Designing a minibinder against a bacterial glyoxalase

A protein surface that mixes small nonpolar side chains with acids and amides poses a double problem. A binder must fit closely against alanines and prolines, which offer little area to bury, while giving any polar group it covers a partner in place of water. The target here, a glyoxalase from the Terrabacteria group, presented such a surface.

The target sequence, possibly one domain of the protein, was: MHRPRIQHVSIPRPPGPASADQARAFFTGVLGLPEKPVPASIASLDLVWFDVGDGTELHLFSEEPRDDSSGRHLCLEVDELDAVRARLVEAGYAPWDTTPIHNRPRFFCRDPFGNTIEYTTILGSYV

The starting minibinder, 67 residues long, was: MTLEEIIATKSEQQQKRLRMHVALFKSGVAKGYSDKDLAVLLEPVRPLFRDEGLFREFVRAAREKFR

Backbone model:
Amino acid sequence: MHRPRIQHVSIPRPPGPASADQARAFFTGVLGLPEKPVPASIASLDLVWFDVGDGTELHLFSEEPRDDSSGRHLCLEVDELDAVRARLVEAGYAPWDTTPIHNRPRFFCRDPFGNTIEYTTILGSYV
Amino acid sequence: MTLEEIIATKSEQQQKRLRMHVALFKSGVAKGYSDKDLAVLLEPVRPLFRDEGLFREFVRAAREKFR
Repeated sequence: MHRPRIQHVSIPRPPGPASADQARAFFTGVLGLPEKPVPASIASLDLVWFDVGDGTELHLFSEEPRDDSSGRHLCLEVDELDAVRARLVEAGYAPWDTTPIHNRPRFFCRDPFGNTIEYTTILGSYV
Repeated sequence: MTLEEIIATKSEQQQKRLRMHVALFKSGVAKGYSDKDLAVLLEPVRPLFRDEGLFREFVRAAREKFR
């Protein structure tokens, strides 16, 4: 068996078309991720999908909001880290910094639903 | 307070975010979304309000203006 790769990540949004519009405004409008069609066989499941490159997808599934203070997050590797930070700030979001990792500049920011997303650019080996 | 008066109490950065969600709310009214779905559009900015009463007034003002 060869090494698996991540094909998608799924994160929650509130049920309904309003949160789907909100997801599009953020992931496409602010972050520039193209939307992908949801397959007809599961179109009734209240999903919104985005392309994050190289065949990898981000899925916004519907789930009633819950309080969650955990450190769970996904990380997006981006080419222009400072530009992404600037877009988030211009849209009124508040990115934050944490403990640095060698050759991996990074920051965190919440999406509209409270999910934590890390953004990084890989400059080389972290060791 | 009016919607604009409430928005004006926030920093310039926060006003940008509030206006983004207000625009989504206005669009949602035009699309005929339920009151529950319309409230969902404003929930993301709740953390920008230290006072829960002011947040509730923000939601009420948006409903009054666009509904």

The site comprised a target helix carrying Pro17, Ala18, Ser19, Asp21, Gln22 and Ala25, a helical stretch from Val89 to Ala91, and loop residues including Gly92, Tyr93 and Pro112. The binder faced it with its second and third helices and the loop between them. Each design made one replacement in the running best, which was initially the starting sequence. All structures and effects were computed, and none was measured by experiment.

According to the structural model, changing methionine 20 to tyrosine decreased binding to the target. In the binder's second helix, the methionine had rested against target Ala25, whereas tyrosine lay against target Ala91 and Tyr93. Neighboring contacts disappeared, including the salt bridge from binder Lys16 to target Glu90, so the rigid ring may have displaced this part of the helix.

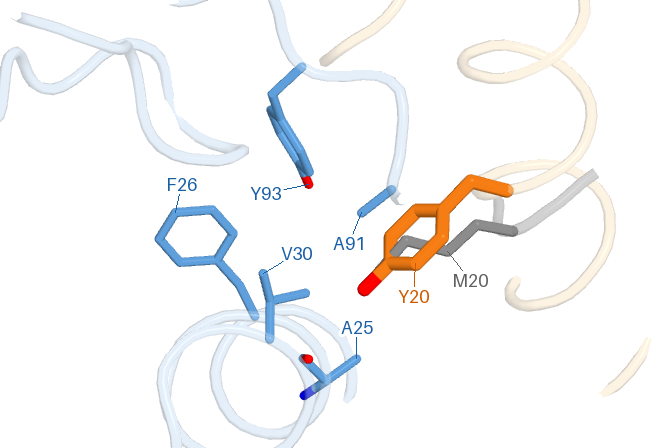
Methionine 20 to tyrosine is shown with the old side chain in gray, the new one in orange, and target residues including Ala25, Ala91 and Tyr93 in blue. Each close-up shows one of several predicted models, with close polar atoms joined by dashes; the discussion ignores those that don't recur across predictions.

Predicted binding after the replacement of lysine 31 with arginine deteriorated sharply. The lysine, late in the second helix, had formed a salt bridge with target Asp21, and the arginine variant could not be placed reliably on the target. Since the charge was conserved, the size or geometry of the charged group probably mattered.

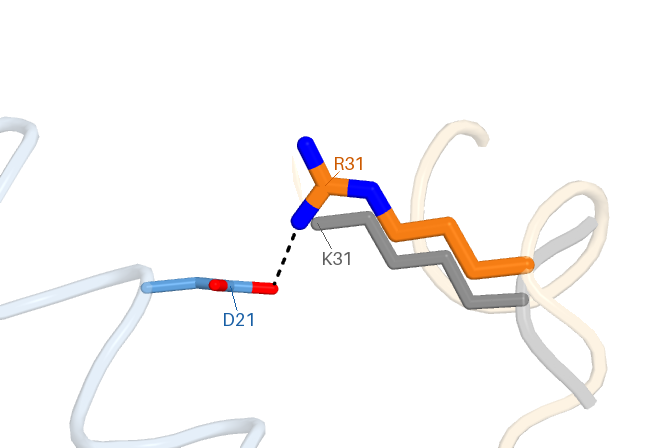
Lysine 31 to arginine is shown beside target Asp21.

Following the change of leucine 41 to phenylalanine, the modelled complex was more stable. This third-helix residue kept its contacts with target Ala18 and Gln22, along with its backbone hydrogen bond to Gln22, and now also reached target Asp21. The broad ring plausibly covered the target helix better, although nearby contacts shifted too, with binder Met20 moving from target Ala25 to Tyr93. This design became the running best.

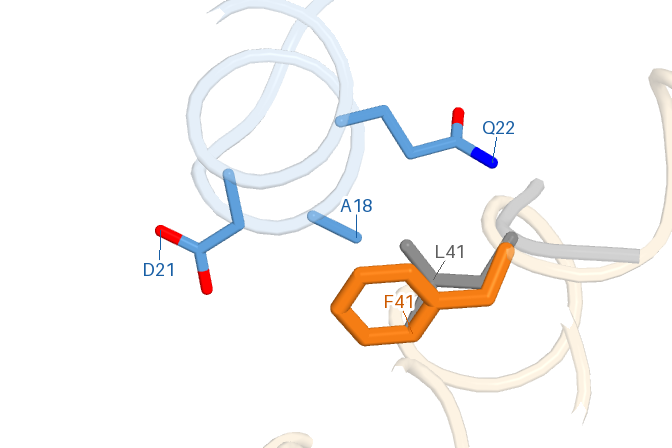
Leucine 41 to phenylalanine is shown with target Ala18, Asp21 and Gln22.

There was reason to expect that changing aspartate 37 to glutamate made binding much weaker. Both acids touched target Pro17 from the third helix, and the only contact lost was a distant one between binder Gln13 and target Gly92. The contacts did not explain so large a penalty.

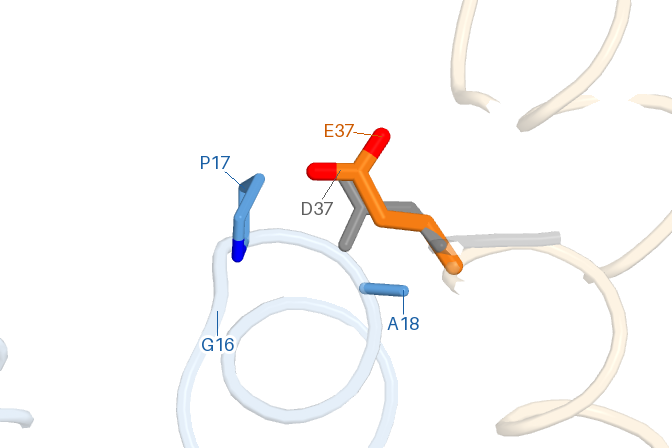
Aspartate 37 to glutamate is shown with target Gly16, Pro17 and Ala18.

Predicted affinity after changing lysine 16 to arginine stood about level with that of the running best. In the second helix, lysine's salt bridge with target Glu90 gave way to packing against that residue and hydrogen bonds to the backbone of target Val89 and Glu90. One polar arrangement apparently substituted for the other, and the lysine was retained.

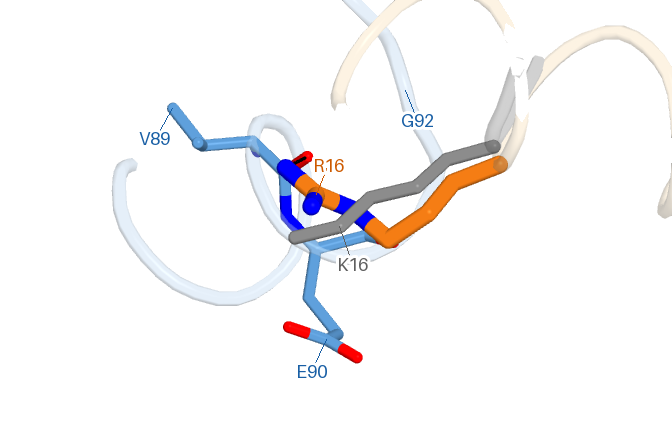
Lysine 16 to arginine is shown with target Val89, Glu90 and Gly92.

In the model, changing tyrosine 33 to phenylalanine greatly decreased binding. From the binder's loop, the tyrosine had covered target Pro17, Ala18 and Asp21 and made a hydrogen bond to Asp21. The variant had no dependable bound arrangement. Phenylalanine lacks only the hydroxyl, which suggested that this hydrogen bond helped anchor the loop.

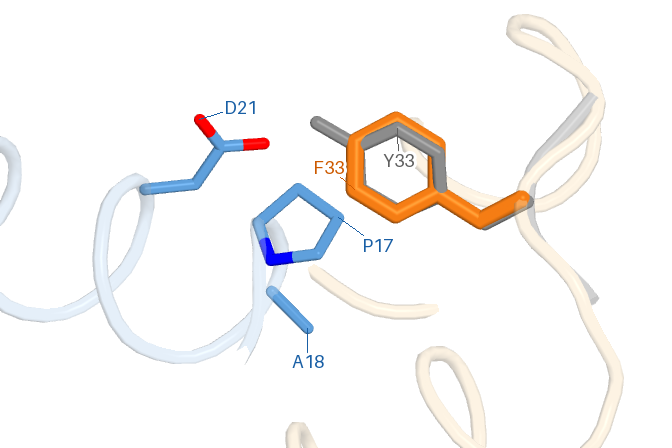
Tyrosine 33 to phenylalanine is shown laid onto the earlier design's pose, with target Pro17, Ala18 and Asp21.

Computed binding after changing leucine 24 to valine deteriorated greatly. Leucine had reached from the second helix to target Gln22 and Ala25, while the variant's position on the target was uncertain. Valine is shorter and branches at the beta carbon, next to the backbone, which may have suited neither the helix nor the surface opposite.

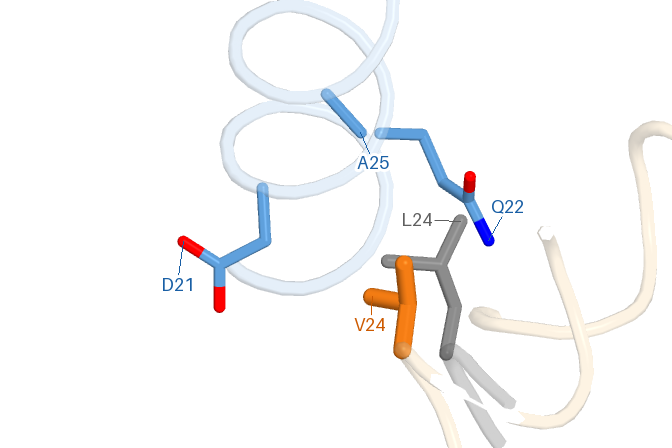
Leucine 24 to valine is shown with target Asp21, Gln22 and Ala25.

Following the change of proline 44 to leucine, the complex was predicted to be far less stable. The proline, in the third helix, had sat against target Pro112, and no trustworthy placement emerged with leucine. Proline's compact ring, or the shape it imposed on the backbone, was presumably important to the fit.

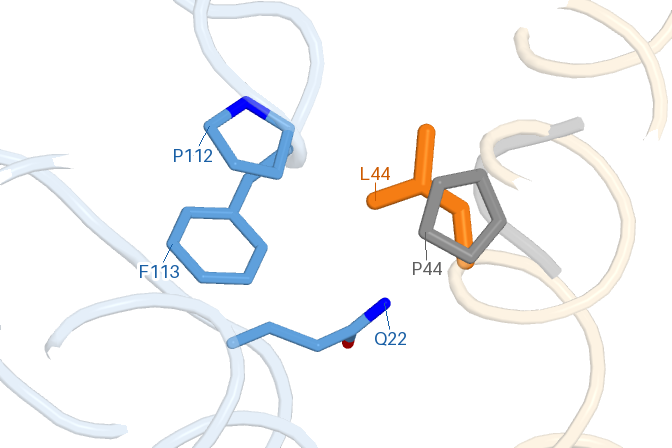
Proline 44 to leucine is shown with target Gln22, Pro112 and Phe113.

There was reason to expect that changing glutamine 13 to arginine made binding stronger. In the running best, this second-helix glutamine touched target Gly92 and made hydrogen bonds to the backbone of target Val89 and Tyr93. Arginine gave up those bonds and lay along target Gly92 and Ala94. Its length, or its charge near an acidic surface, may have helped, though the contacts alone did not account for the gain. Arg13 joined Phe41 in the running best.

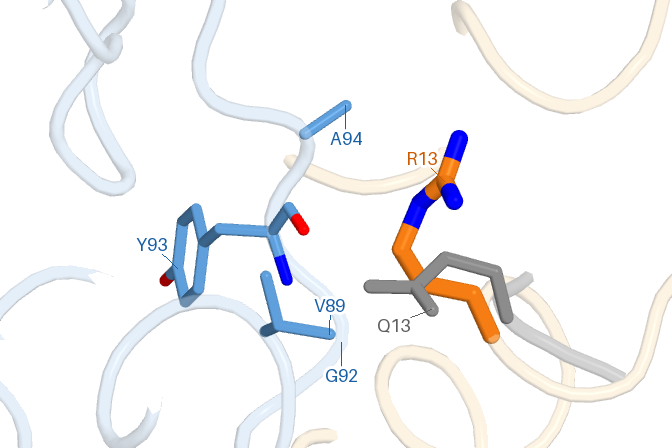
Glutamine 13 to arginine is shown with target Val89, Gly92, Tyr93 and Ala94.

Predicted affinity after changing tyrosine 33 to phenylalanine, now in the binder carrying Arg13, stood far below that of the running best. The ring still touched target Ala18 but lost Pro17 and Asp21, hydrogen bond included, and binder Lys16 ceased to pack against target Glu90. The hydroxyl again appeared to hold the ring in place.

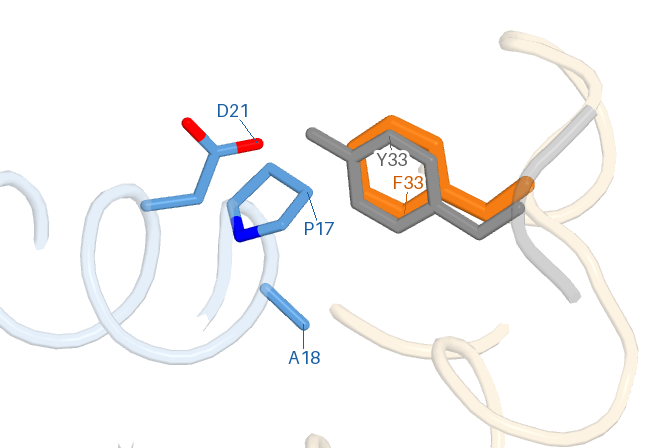
Tyrosine 33 to phenylalanine is shown with target Pro17, Ala18 and Asp21.

According to the structural model, changing histidine 21 to leucine decreased binding severely. The histidine had made a hydrogen bond from the second helix to target Gln22, and the variant could not be positioned with any certainty. Leucine's side chain cannot form such a bond, which was a likely cause.

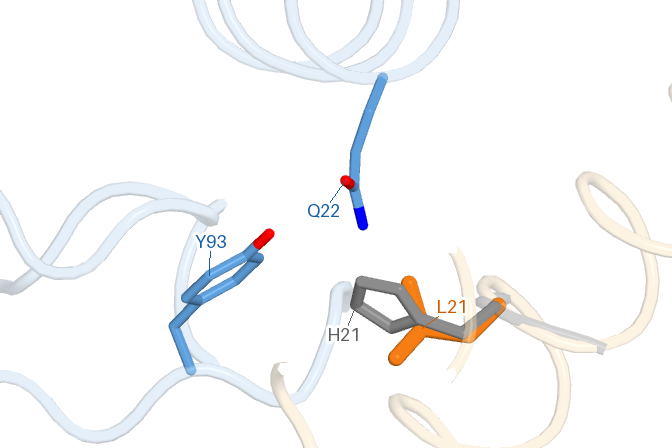
Histidine 21 to leucine is shown with target Gln22 and Tyr93.

Modelled binding after changing phenylalanine 41 to methionine deteriorated. Methionine preserved the contact with target Ala18 and the backbone hydrogen bond to target Gln22, but leaned on Gln22 in place of Asp21, and binder Val40 lost touch with target Ser19. Both leucine and methionine thus missed Asp21, supporting the inference that the ring's breadth was useful.

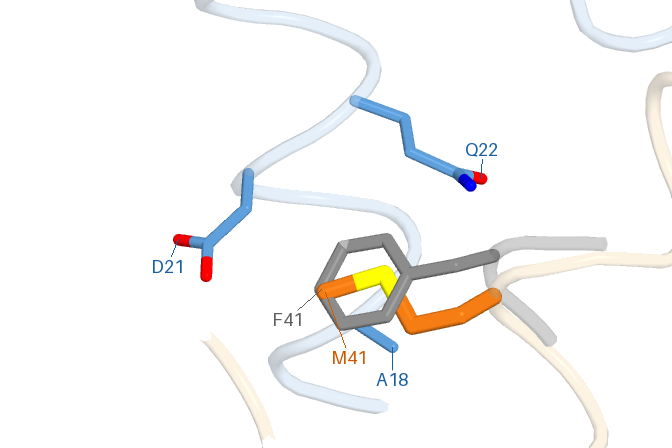
Phenylalanine 41 to methionine is shown with target Ala18, Asp21 and Gln22.

Following the change of methionine 20 to isoleucine, the computed complex was less stable. Methionine by now only grazed target Val30 and Ala91, and isoleucine sat more firmly on Ala91, so the contacts did not explain the loss. Taken with the tyrosine result, it suggested a preference for a flexible, unbranched side chain.

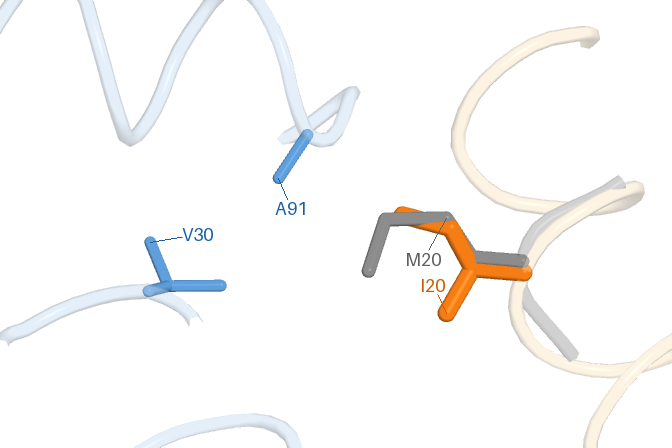
Methionine 20 to isoleucine is shown with target Val30 and Ala91.

Changing valine 40 to leucine was expected to make binding much weaker. Valine, in the third helix, had fitted against target Ala18 and Ser19, and the leucine variant yielded no reliable complex. Such small target residues allow a close approach, probably leaving little room for a longer side chain.

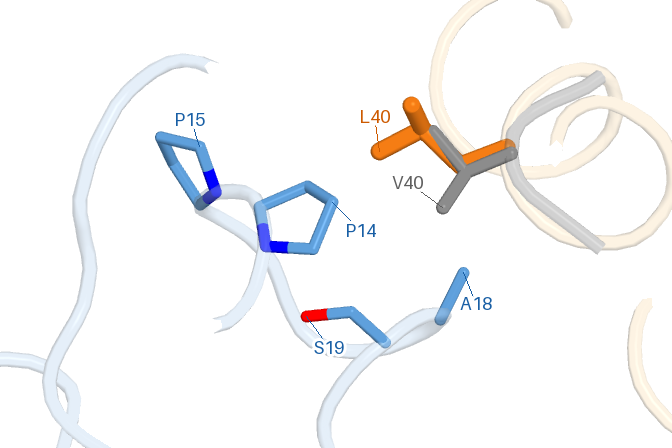
Valine 40 to leucine is shown with target Pro14, Pro15, Ala18 and Ser19.

Predicted affinity after changing arginine 17 to alanine stood above that of the running best. The second-helix arginine had lain against target Gly92 and Tyr93, whereas alanine merely brushed target Glu90, Ala91 and Gly92. Binder His21 gained a hydrogen bond to the backbone of target Ala91, and the backbone of binder Val40 gained one to target Gln22. Binder Arg13 moved from target Gly92 and Ala94 to Val89, and binder Lys16 lost its packing against target Glu90. Removing bulk may have let the helices settle into a better position. The replacement was carried forward.

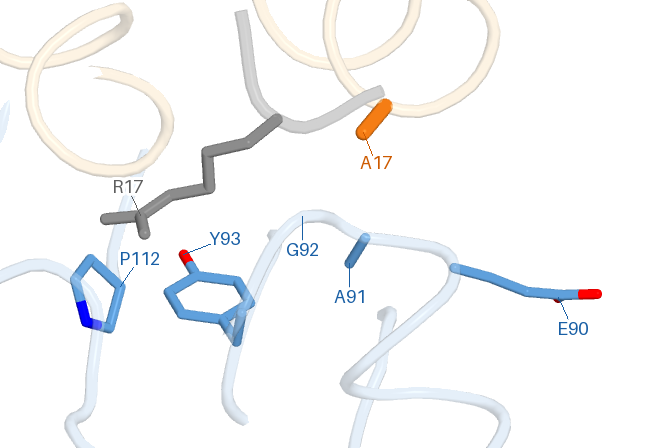
Arginine 17 to alanine is shown with target Glu90, Ala91, Gly92 and Tyr93.

In the model, changing histidine 21 to phenylalanine greatly decreased binding. The new ring kept the contact with target Tyr93 and added Gly92, but the hydrogen bond to target Ala91 vanished, as did that from binder Val40 to target Gln22. As with leucine, nonpolar bulk seemed a poor substitute for histidine's ring nitrogens.

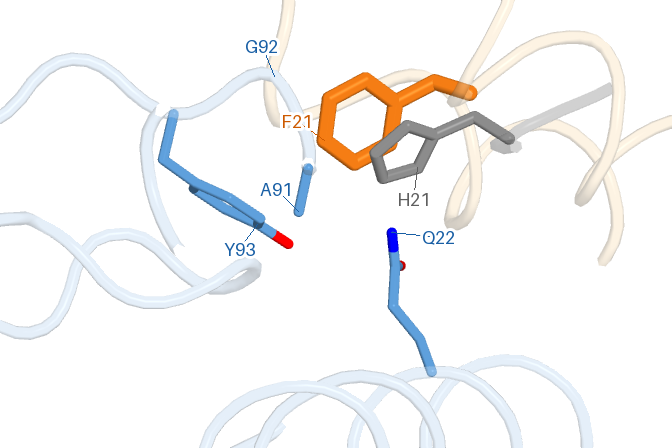
Histidine 21 to phenylalanine is shown with target Gln22, Ala91, Gly92 and Tyr93.

Predicted binding after changing leucine 24 to isoleucine deteriorated sharply. Both isomers touched target Ala25, and only the contact between binder Val40 and target Ser19 was lost, which was little to explain the effect. Isoleucine shares beta branching with valine, making that shape a plausible cause of both results.

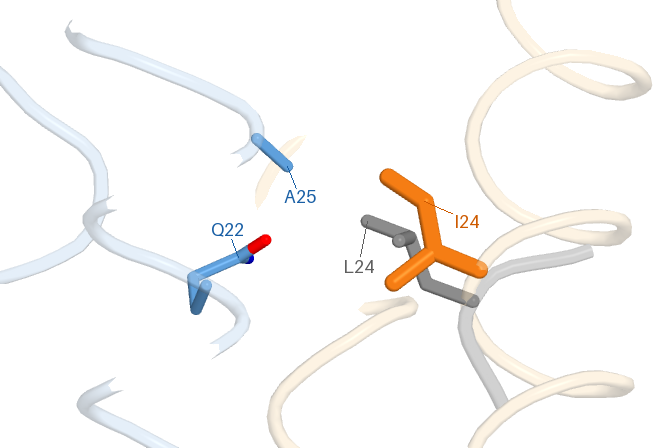
Leucine 24 to isoleucine is shown with target Gln22 and Ala25.

The best design overall combined leucine 41 to phenylalanine, glutamine 13 to arginine and arginine 17 to alanine. It was predicted to bind far better than the start, and its interface was modelled with confidence.

Its sequence was: MTLEEIIATKSERQQKALRMHVALFKSGVAKGYSDKDLAVFLEPVRPLFRDEGLFREFVRAAREKFR

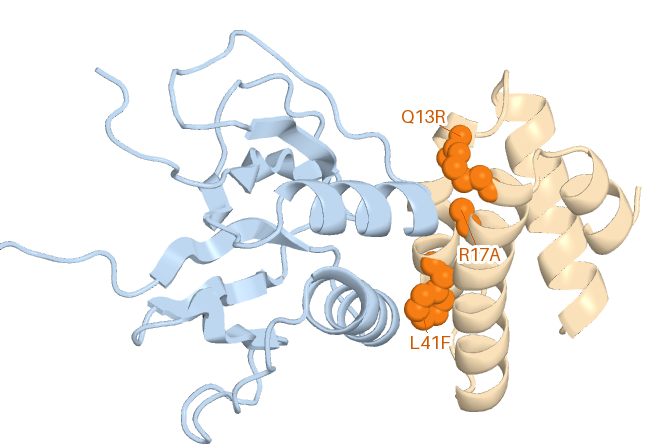
The whole final complex is shown with the target in pale blue, the binder in pale orange, and the side chains that differ from the start as orange spheres.

Against the target helix bearing Asp21, the predictions favored a binder with two partners for that acid, the amine of Lys31 and the hydroxyl of Tyr33, and a broad aromatic ring at position 41. Around these they favored closely sized side chains, namely leucine at 24, aspartate at 37 and valine at 40, with proline at 44 facing target Pro112. Against target Val89 through Tyr93, they favored a hydrogen-bonding histidine at binder position 21, a flexible methionine at 20, a small residue at 17, arginine at 13, and either lysine or arginine at 16. The changes to avoid, by these predictions, were removing the hydrogen-bonding groups at binder positions 21 and 33, introducing beta branching at 20 or 24 or a bulky ring at 20, and enlarging the side chains at 31, 37, 40 or 44, even where the replacement looked conservative.